# Fitting an antibody to a Novosphingobium spike base protein

The surface our antibody covers is a small patch of beta strand bordered by loops, where greasy side chains lie among threonines, acids and arginines. It belongs to a Novosphingobium spike base protein of the RCAP_Rcc01079 family, and our sequence may be just one domain.

Here is the target: MSDPFETQSDAAFAPSRAPYAIVPNDTEQLALVPKGIYVGTGGDIVLRGIDGTTDVIYRNLPDASFVAVRALYVRATGTTAADLVGEA

And here are the starting heavy and light variable domains: VH: EVQLVESGAEVKKPGASVKVSCKASGYDFTRFFMHWVRQAPGQRLEWMGWIQPFRGVTKYSQKFQDRVTITRDTSASTAYMELSSLRSEDTAIYYCARLVAGFPVSDDDAEDFNIDYWGQGTLVTVSS VL: QSALTQPASVSGSPGQSITISCTGTSSDVEDLDYVSWFQQHPGKAPKLMLYDASKRPSGVSSRFSGSKSGNTASLTISGLQAEDEADYYCSSDTKDQKYVFGGGTKLTVL

Structure prediction before any mutation:
């Protein structure tokens, strides 16, 4: 394997190294806290940030957009956006 | 105003199937889970299953999983519950319900998530 | 058997306070932070009285309060009135993404 950036620090603003598909779920935390969320199909997302005590709603997200949020949960209830990728 | 309106009462014979509909209005049907809950005369509430209308994903109670099918038609804002191989103990009122989500939402949006709605109930009678 | 256990019945006199318990009996319902409580009068659909263990929806009397400790949630009704006579159910999401109601408690006001 050849990775010229193998020794670089992994910061919140650095490119995603382990992107994963997000399946919205009301009760289970995301497997990894992502640096942000890619939104393939636009709509609303209900999520909880890592420091949040309540969930918030991102409304009217466009197709192929990015939400700069480090989330613990992406909820199934209220979420109408789809093709979500956690950029970890 | 949010409403859940169920189909009318049904009388069935043992071994038949029943399909109850639940038409939602007053909100975006795809945003909230729809639950089906039944109650036999004088008995407790029993959860049968839910559907997430946006994705069509379902979960069923273990008791009913081999006989119940929950579906939806998003263009009609309608959920359906079909129970097969009916027995006399399936005589009950069948409710559809949009239940409160199991997580706290910020105060600005809490009213949308912290309210339940129930259909009027559909009596299904199974008798020979 | 329900994963949420309630007493079958409780009773009290007008003006008294009563408490109805709801106990998780499996690991799927050990954390009761999001327990709901429903009141049901005969012939009617259930009505939500409390959510998130202790929060009241708009229009529900402050006589209804809730708490939780460990694996037990409690509904307390103060200043009992005749119209409080009903069946009461607790409910919760489960860890396997299903849902459960308690067995119900019949409240009699004597």
């Amino acid at each position: 394997m050849s990775d010229p950036f193998e020794t670089q620090s992994d910061a919140a603003f650095a490119p995603s190294r382990a992107p994963y598909a997000i399946v919205p779920n009301d009760t289970e935390q995301l497997a990894l806290v992502p640096k942000g969320i890619y939104v393939g199909t636009g709509g609303d997302i209900v999520l909880r940030g890592i420091d949040g005590t309540t969930d918030v709603i991102y409304r009217n997200l466009p197709d192929a957009s990015f939400v700069a949020v480090r989330a613990l949960y992406v909820r199934a209830t209220g979420t109408t956006a789809a093709d979500l990728v956690g950029e970890a | 105003e949010v409403q859940l309106v169920e189909s009318g009462a049904e009388v069935k014979k043992p071994g038949a199937s029943v399909k109850v509909s639940c038409k939602a209005s007053g909100y975006d049907f795809t945003r909230f889970f729809m639950h089906w809950v039944r109650q036999a005369p004088g008995q407790r509430l029993e959860w049968m299953g839910w559907i997430q209308p946006f994705r069509g994903v379902t979960k069923y109670s273990q008791k009913f999983q081999d006989r119940v099918t929950i579906t939806r038609d998003t263009s009609a804002s309608t959920a359906y519950m079909e129970l097969s191989s009916l027995r006399s103990e399936d005589t009950a009122i069948y409710y559809c319900a949009r239940l409160v989500a199991g997580f706290p939402v910020s105060d600005d949006d809490a009213e949308d998530f912290n309210i339940d709605y129930w259909g009027q109930g559909t009596l299904v009678t199974v008798s020979s | 058997q329900s994963a949420l256990t309630q007493p079958a019945s409780v009773s009290g006199s007008p003006g008294q306070s009563i408490t109805i318990s709801c106990t998780g009996t499996s690991s799927d319902v050990e954390d009761l932070d999001y327990v709901s409580w429903f009141q049901q009068h005969p012939g009617k659909a259930p009505k939500l009285m409390l959510y998130d263990a202790s929060k009241r929806p708009s229009g529900v009397s402050s006589r209804f309060s809730g708490s939780k400790s460990g694996n037990t949630a409690s509904l307390t009704i103060s200043g009992l009135q005749a119209e409080d006579e009903a069946d009461y159910y607790c409910s919760s999401d489960t860890k396997d993404q299903k849902y459960v109601f308690g067995g119900g408690t019949k409240l009699t006001v004597l």

Nothing here comes from the bench: every structure and every effect on binding is a model's prediction. Numbering is sequential along each chain. Residues marked heavy or light are the antibody's, and the rest are the target's. We compare each mutant with the parent sequence, the best design so far, and only an improvement replaces it.

## 1. Light Y34F

We evaluate light Y34F for its effect on binding, and the predicted call is neutral. In CDR-L1, light Tyr34 only grazes Arg48, and phenylalanine makes no lasting contact. The hydroxyl seems to contribute little, and the tyrosine stays.

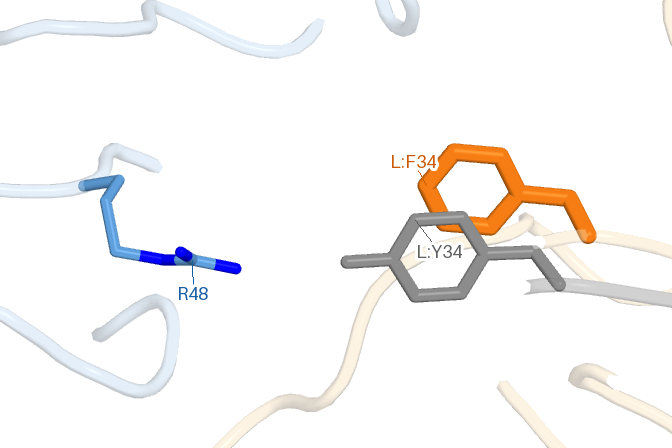
Light Y34F near Arg48, with the old side chain gray, the new one orange and target residues blue. Throughout, dashed lines are the polar contacts of just the one model drawn; only those that persist from model to model count as bonds in the text.

## 2. Light Y34R

When light Y34R is introduced, the modelled complex is tighter. Arginine rests against Thr27, a contact neither ring makes. That threonine sits between Asp26 and Glu28, so a long, positive side chain plausibly suits the neighborhood. This becomes the parent sequence.

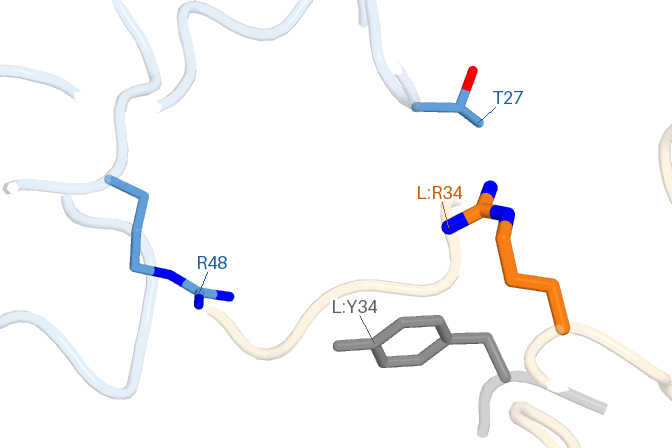
Light Y34R with Thr27 and Arg48.

## 3. Light R34T

Following light R34T, predicted binding is reduced. The contact with Thr27 disappears, presumably because threonine lacks the reach, and the positive charge goes too. We keep the arginine.

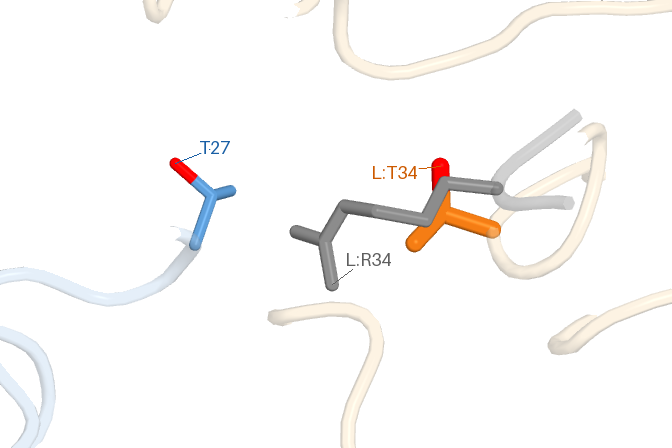
Light R34T beside Thr27.

## 4. Heavy F103Y, S106E and D107S

We compute heavy F103Y, S106E and D107S against the parent sequence, and the outcome is strongly negative for binding. All three lie in CDR-H3. Heavy Tyr103 hydrogen-bonds to Asp26 but loses the phenylalanine's contact with Thr77. Heavy Glu106 adds a hydrogen bond to Thr54, while heavy Ser107 gives up the aspartate's salt bridge to Arg59. The new bonds evidently do not compensate, though this mutant cannot tell us which mutation costs most.

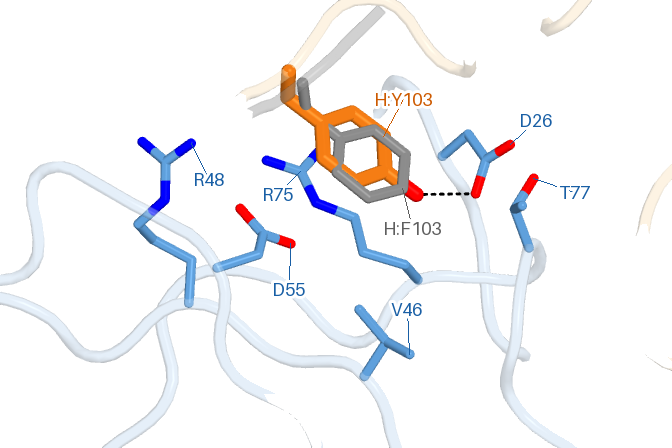
Heavy F103Y among Asp26, Asp55, Arg75 and Thr77.

## 5. Heavy F54R

For heavy F54R, the predicted call on binding is strongly unfavorable. The phenylalanine, in CDR-H2, lies across Thr80 and Ala82. Arginine still meets Thr80 and even hydrogen-bonds to its backbone, but lets go of Ala82. This uncharged patch probably prefers a hydrophobic cover.

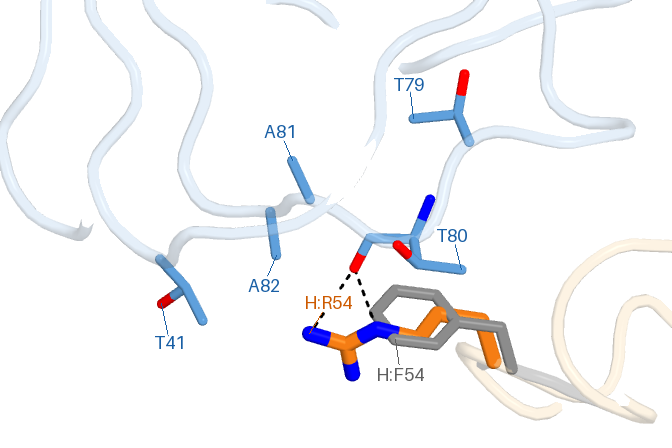
Heavy F54R over Thr80 and Ala82.

## 6. Light Q97Y

With light Q97Y in place, the modelled complex is weaker. The glutamine, in CDR-L3, merely brushes Asn25, Thr27 and Glu28, whereas tyrosine leans on Glu28 and hydrogen-bonds to it. But light Arg34 comes off Thr27, which may outweigh that gain.

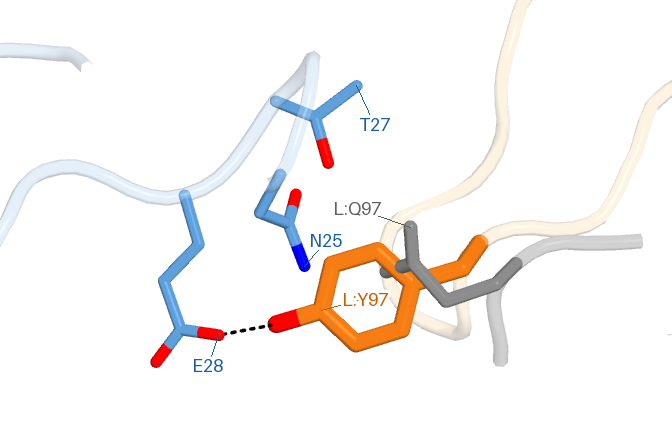
Light Q97Y facing Asn25, Thr27 and Glu28.

## 7. Heavy F33Y and S106T, light D93E

After heavy F33Y and S106T with light D93E, predicted binding falls sharply. In the parent sequence, heavy Phe33 touches Ala76, heavy Ser106 pairs backbone to backbone with Asp55, and light Asp93 skims Thr27. These look like conservative swaps, yet the mutant cannot be placed reliably on the target, so we have no new contacts to explain the loss.

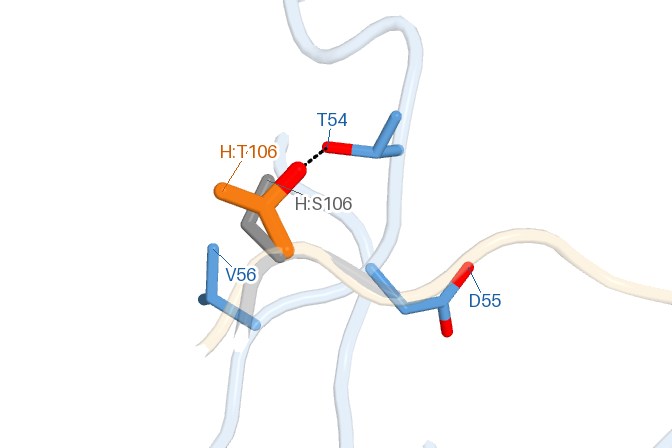
Heavy S106T near Thr54, Asp55 and Val56.

## 8. Heavy F103Y

Computed on its own against the parent sequence, heavy F103Y is strongly negative for binding. The phenylalanine nestles among Asp26, Asp55, Arg75 and Thr77; with tyrosine, no dependable binding geometry emerges. I would infer that this site tolerates an extra hydroxyl poorly. This mutation could by itself account for the loss in mutant 4.

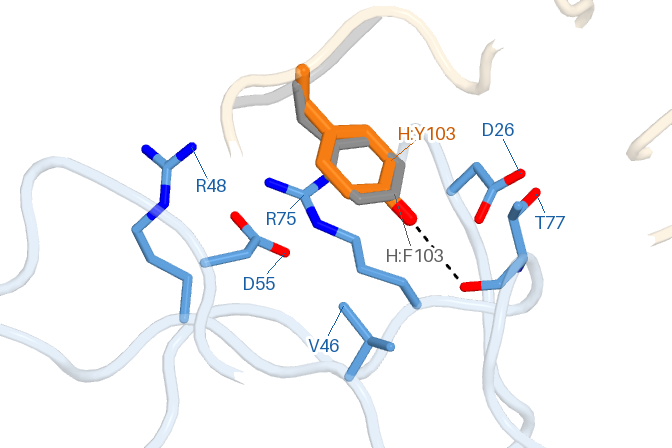
Heavy F103Y with Asp26, Val46, Asp55, Arg75 and Thr77.

## 9. Heavy D109E, light D33I and Q97Y

We evaluate heavy D109E with light D33I and Q97Y, and the predicted call is favorable. Light Ile33 reaches Thr27, where the aspartate had no stable contact, and light Tyr97 lies against Glu28. Light Arg34 gains a salt bridge to Asp26, although heavy Glu109 drops the bridge to Arg59.

Removing a negative charge near an acidic loop makes chemical sense, but we cannot divide the credit. Notice that light Q97Y, a predicted loss alone, is now part of a gain. All three enter the parent sequence.

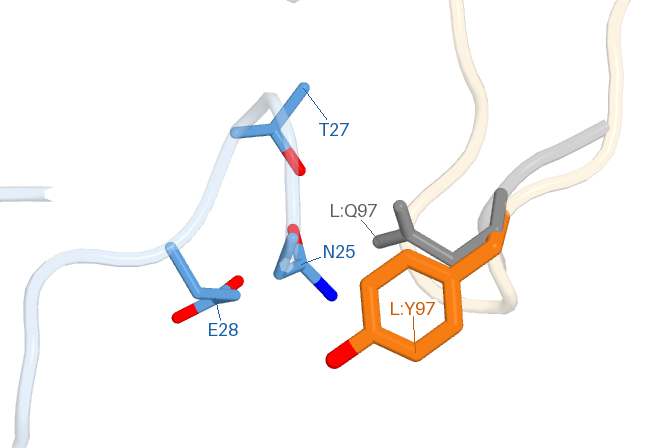
Light Q97Y beside Asn25, Thr27 and Glu28.

## 10. Heavy A101G, light I33F and Y97R

When heavy A101G, light I33F and light Y97R are introduced, the complex is predicted to be much weaker. The original side chains sit by Thr77, Thr27 and Glu28, respectively. You might expect arginine to pair with Glu28, but the mutant has no trustworthy placement, and the cause remains open.

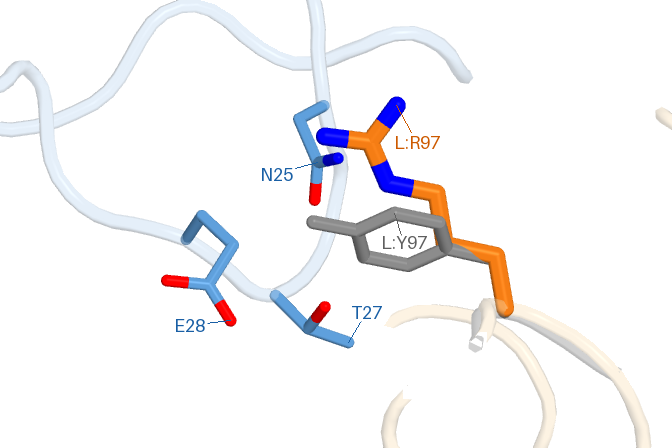
Light Y97R, overlaid on the parent's pose, with Asn25, Thr27 and Glu28.

## 11. Heavy F33Y and F113H, light R34N

Following heavy F33Y and F113H with light R34N, predicted binding is greatly reduced. No convincing complex forms, so consider what is replaced. Heavy Phe113 covers Val46, Ile57, Thr77 and Gly78, a largely nonpolar surface that histidine may suit less well. Light Asn34 lacks the charge for the Asp26 salt bridge, and heavy Tyr33 adds a hydroxyl to the ring by Ala76. Any of these could contribute.

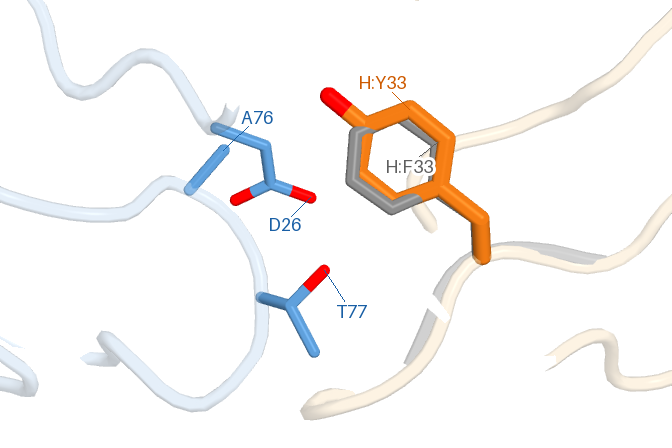
Heavy F33Y, overlaid on the parent's pose, with Asp26, Ala76 and Thr77.

## 12. Heavy F54L, P104T and D107S

We compute heavy F54L, P104T and D107S against the parent sequence, and the outcome is about flat for binding. Heavy Leu54 keeps the Thr80 contact, consistent with a hydrophobic preference there. Heavy Thr104 preserves proline's contact with Thr54 and its backbone bond to Asp55. Heavy Asp107 is only marginally engaged in this parent, so serine has little to lose. None is carried forward.

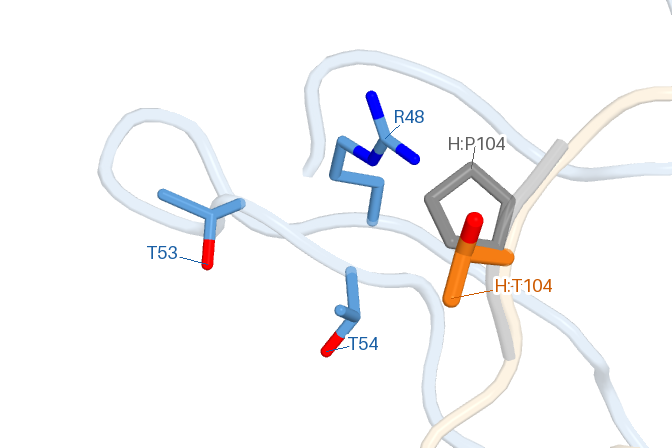
Heavy P104T near Arg48, Thr53 and Thr54.

## 13. Heavy R55L

Heavy R55L is evaluated next, and the predicted effect on binding is strongly unfavorable. This CDR-H2 arginine has no persistent contact with the target, yet with leucine the model cannot settle on a complex. The contacts do not explain it; loop shape or overall charge might.

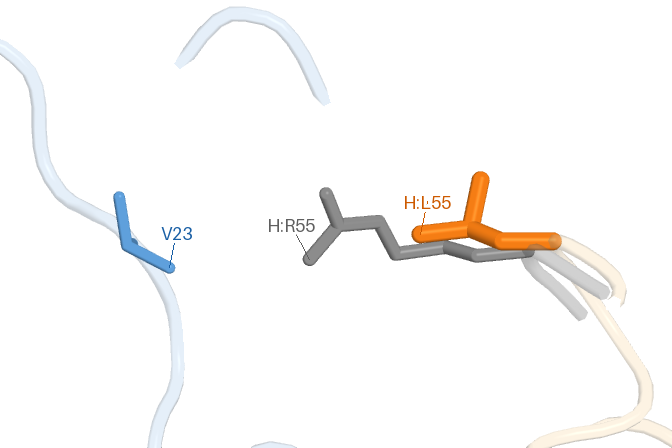
Heavy R55L, overlaid on the parent's pose, near Val23.

## 14. Heavy A101D

When heavy A101D is introduced, the complex is predicted to be far weaker. The alanine, in CDR-H3, only just reaches Thr77, and the aspartate mutant finds no reliable position. A larger, charged group may be hard to accommodate here, particularly with Asp26 nearby.

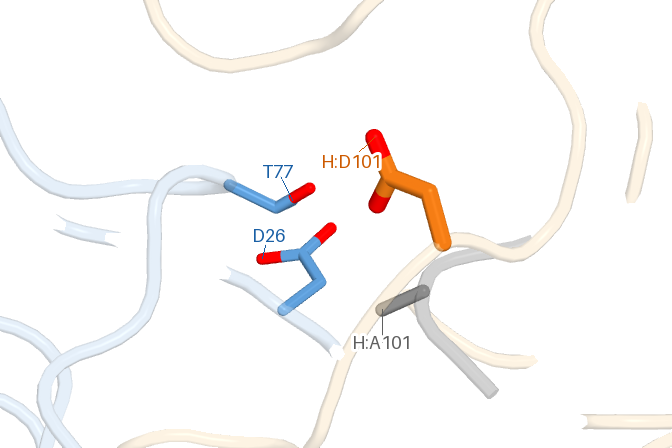
Heavy A101D, overlaid on the parent's pose, with Asp26 and Thr77.

## 15. Heavy R31K and P104E, light D93N

Following heavy R31K and P104E with light D93N, predicted binding is enhanced. In CDR-H1, heavy Lys31 keeps the salt bridge to Asp44 and the backbone pairing with Gly78, trading a second hydrogen bond to Gly78 for packing against Asp44. Heavy Glu104 holds proline's contacts, and light Asn93 still skims Thr27, now without a charge.

Elsewhere, heavy Ala101 and heavy Phe103 close onto Thr77, and the latter also meets Val46, while light Arg34 loses its salt bridge and its Thr27 contact. Better central packing may explain the gain, but no single mutation can claim it. This is our new parent sequence.

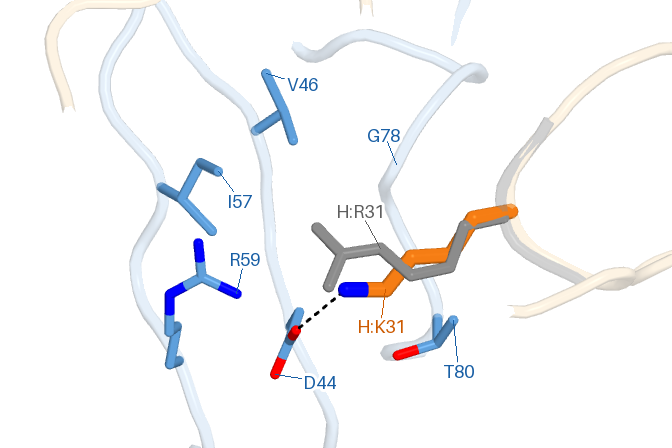
Heavy R31K with Asp44, Arg59, Gly78 and Thr80.

## 16. Heavy F54R and R55S, light R34F

Computed against the parent sequence, heavy F54R and R55S with light R34F are strongly negative for binding. The mutant has no credible placement. It replaces the ring over Thr80 and Ala82, an arginine grazing Val23 and Pro24, and another bonded to the Asp26 backbone. Heavy F54R was already a large predicted loss alone, so it is a likely contributor.

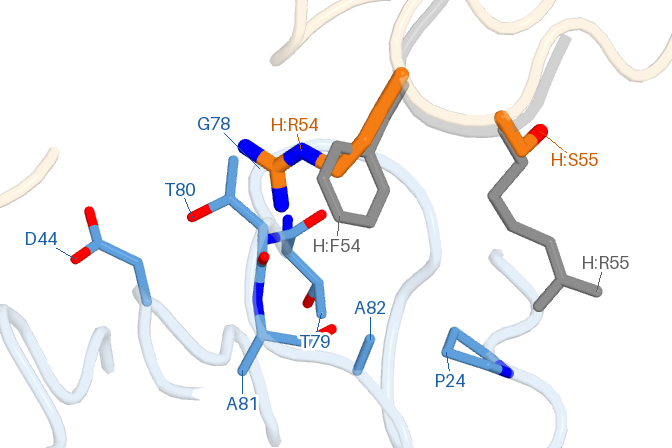
Heavy F54R and R55S, overlaid on the parent's pose, with Pro24, Thr80 and Ala82.

## 17. Heavy F103V and S106I, light Y97N

We evaluate heavy F103V and S106I with light Y97N, and the predicted call is unfavorable. Heavy Val103 no longer reaches Val46 or Thr77. Heavy Ile106 touches Thr54 but forfeits serine's hydrogen bonds to Thr54 and Asp55, and light Asn97 leaves Glu28. Heavy Glu104 picks up a salt bridge to Arg48, apparently too little to offset these combined losses.

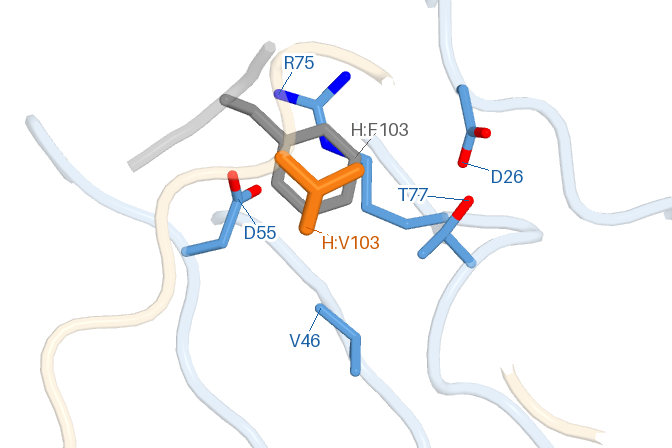
Heavy F103V among Asp26, Val46, Asp55, Arg75 and Thr77.

## What this target wants

Our best design is mutant 15, with a confidently modelled interface and far better predicted binding than the start. It carries heavy R31K, P104E and D109E, and light D33I, Y34R, D93N and Q97Y.

Here is its sequence: VH: EVQLVESGAEVKKPGASVKVSCKASGYDFTKFFMHWVRQAPGQRLEWMGWIQPFRGVTKYSQKFQDRVTITRDTSASTAYMELSSLRSEDTAIYYCARLVAGFEVSDDEAEDFNIDYWGQGTLVTVSS VL: QSALTQPASVSGSPGQSITISCTGTSSDVEDLIRVSWFQQHPGKAPKLMLYDASKRPSGVSSRFSGSKSGNTASLTISGLQAEDEADYYCSSNTKDYKYVFGGGTKLTVL

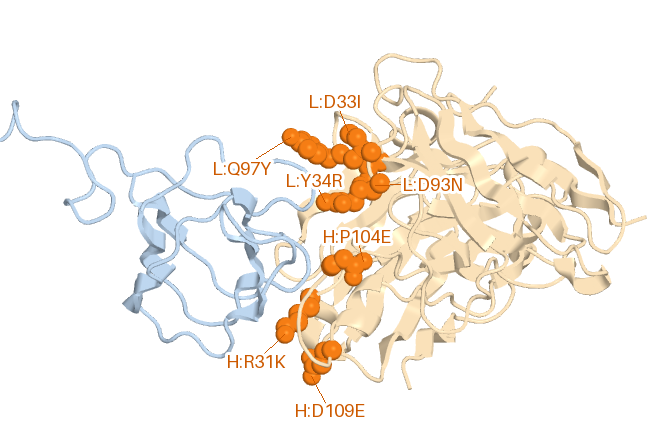
The final complex, with the target pale blue, the antibody pale orange and side chains that differ from the start as orange spheres.

The predictions favor a hydrophobic center: heavy Phe103 and Phe113 over Val46 and Thr77, with small heavy Ala101 alongside. Heavy Phe32 and Phe33 cover Thr77 and Ala76, and heavy 54 suits phenylalanine, or perhaps leucine, at Thr80.

Around that center, they favor backbone pairing with Asp55 through heavy 104 and 106. The first accepts several side chains, while serine at the second adds hydrogen bonds. Charges are matched at the rim, with heavy Lys31 at Asp44, and heavy Asp107 and Glu109 both bridging to Arg59 in the final model. The acidic loop around Thr27 appears to suit light Arg34 and fewer acids opposite it, with light Tyr97 favored only alongside other mutations.

Finally, the predictions argue against tyrosine at heavy 103, arginine at heavy 54, aspartate at heavy 101 and threonine at light 34. They also favor keeping heavy Arg55, even though it makes so little contact.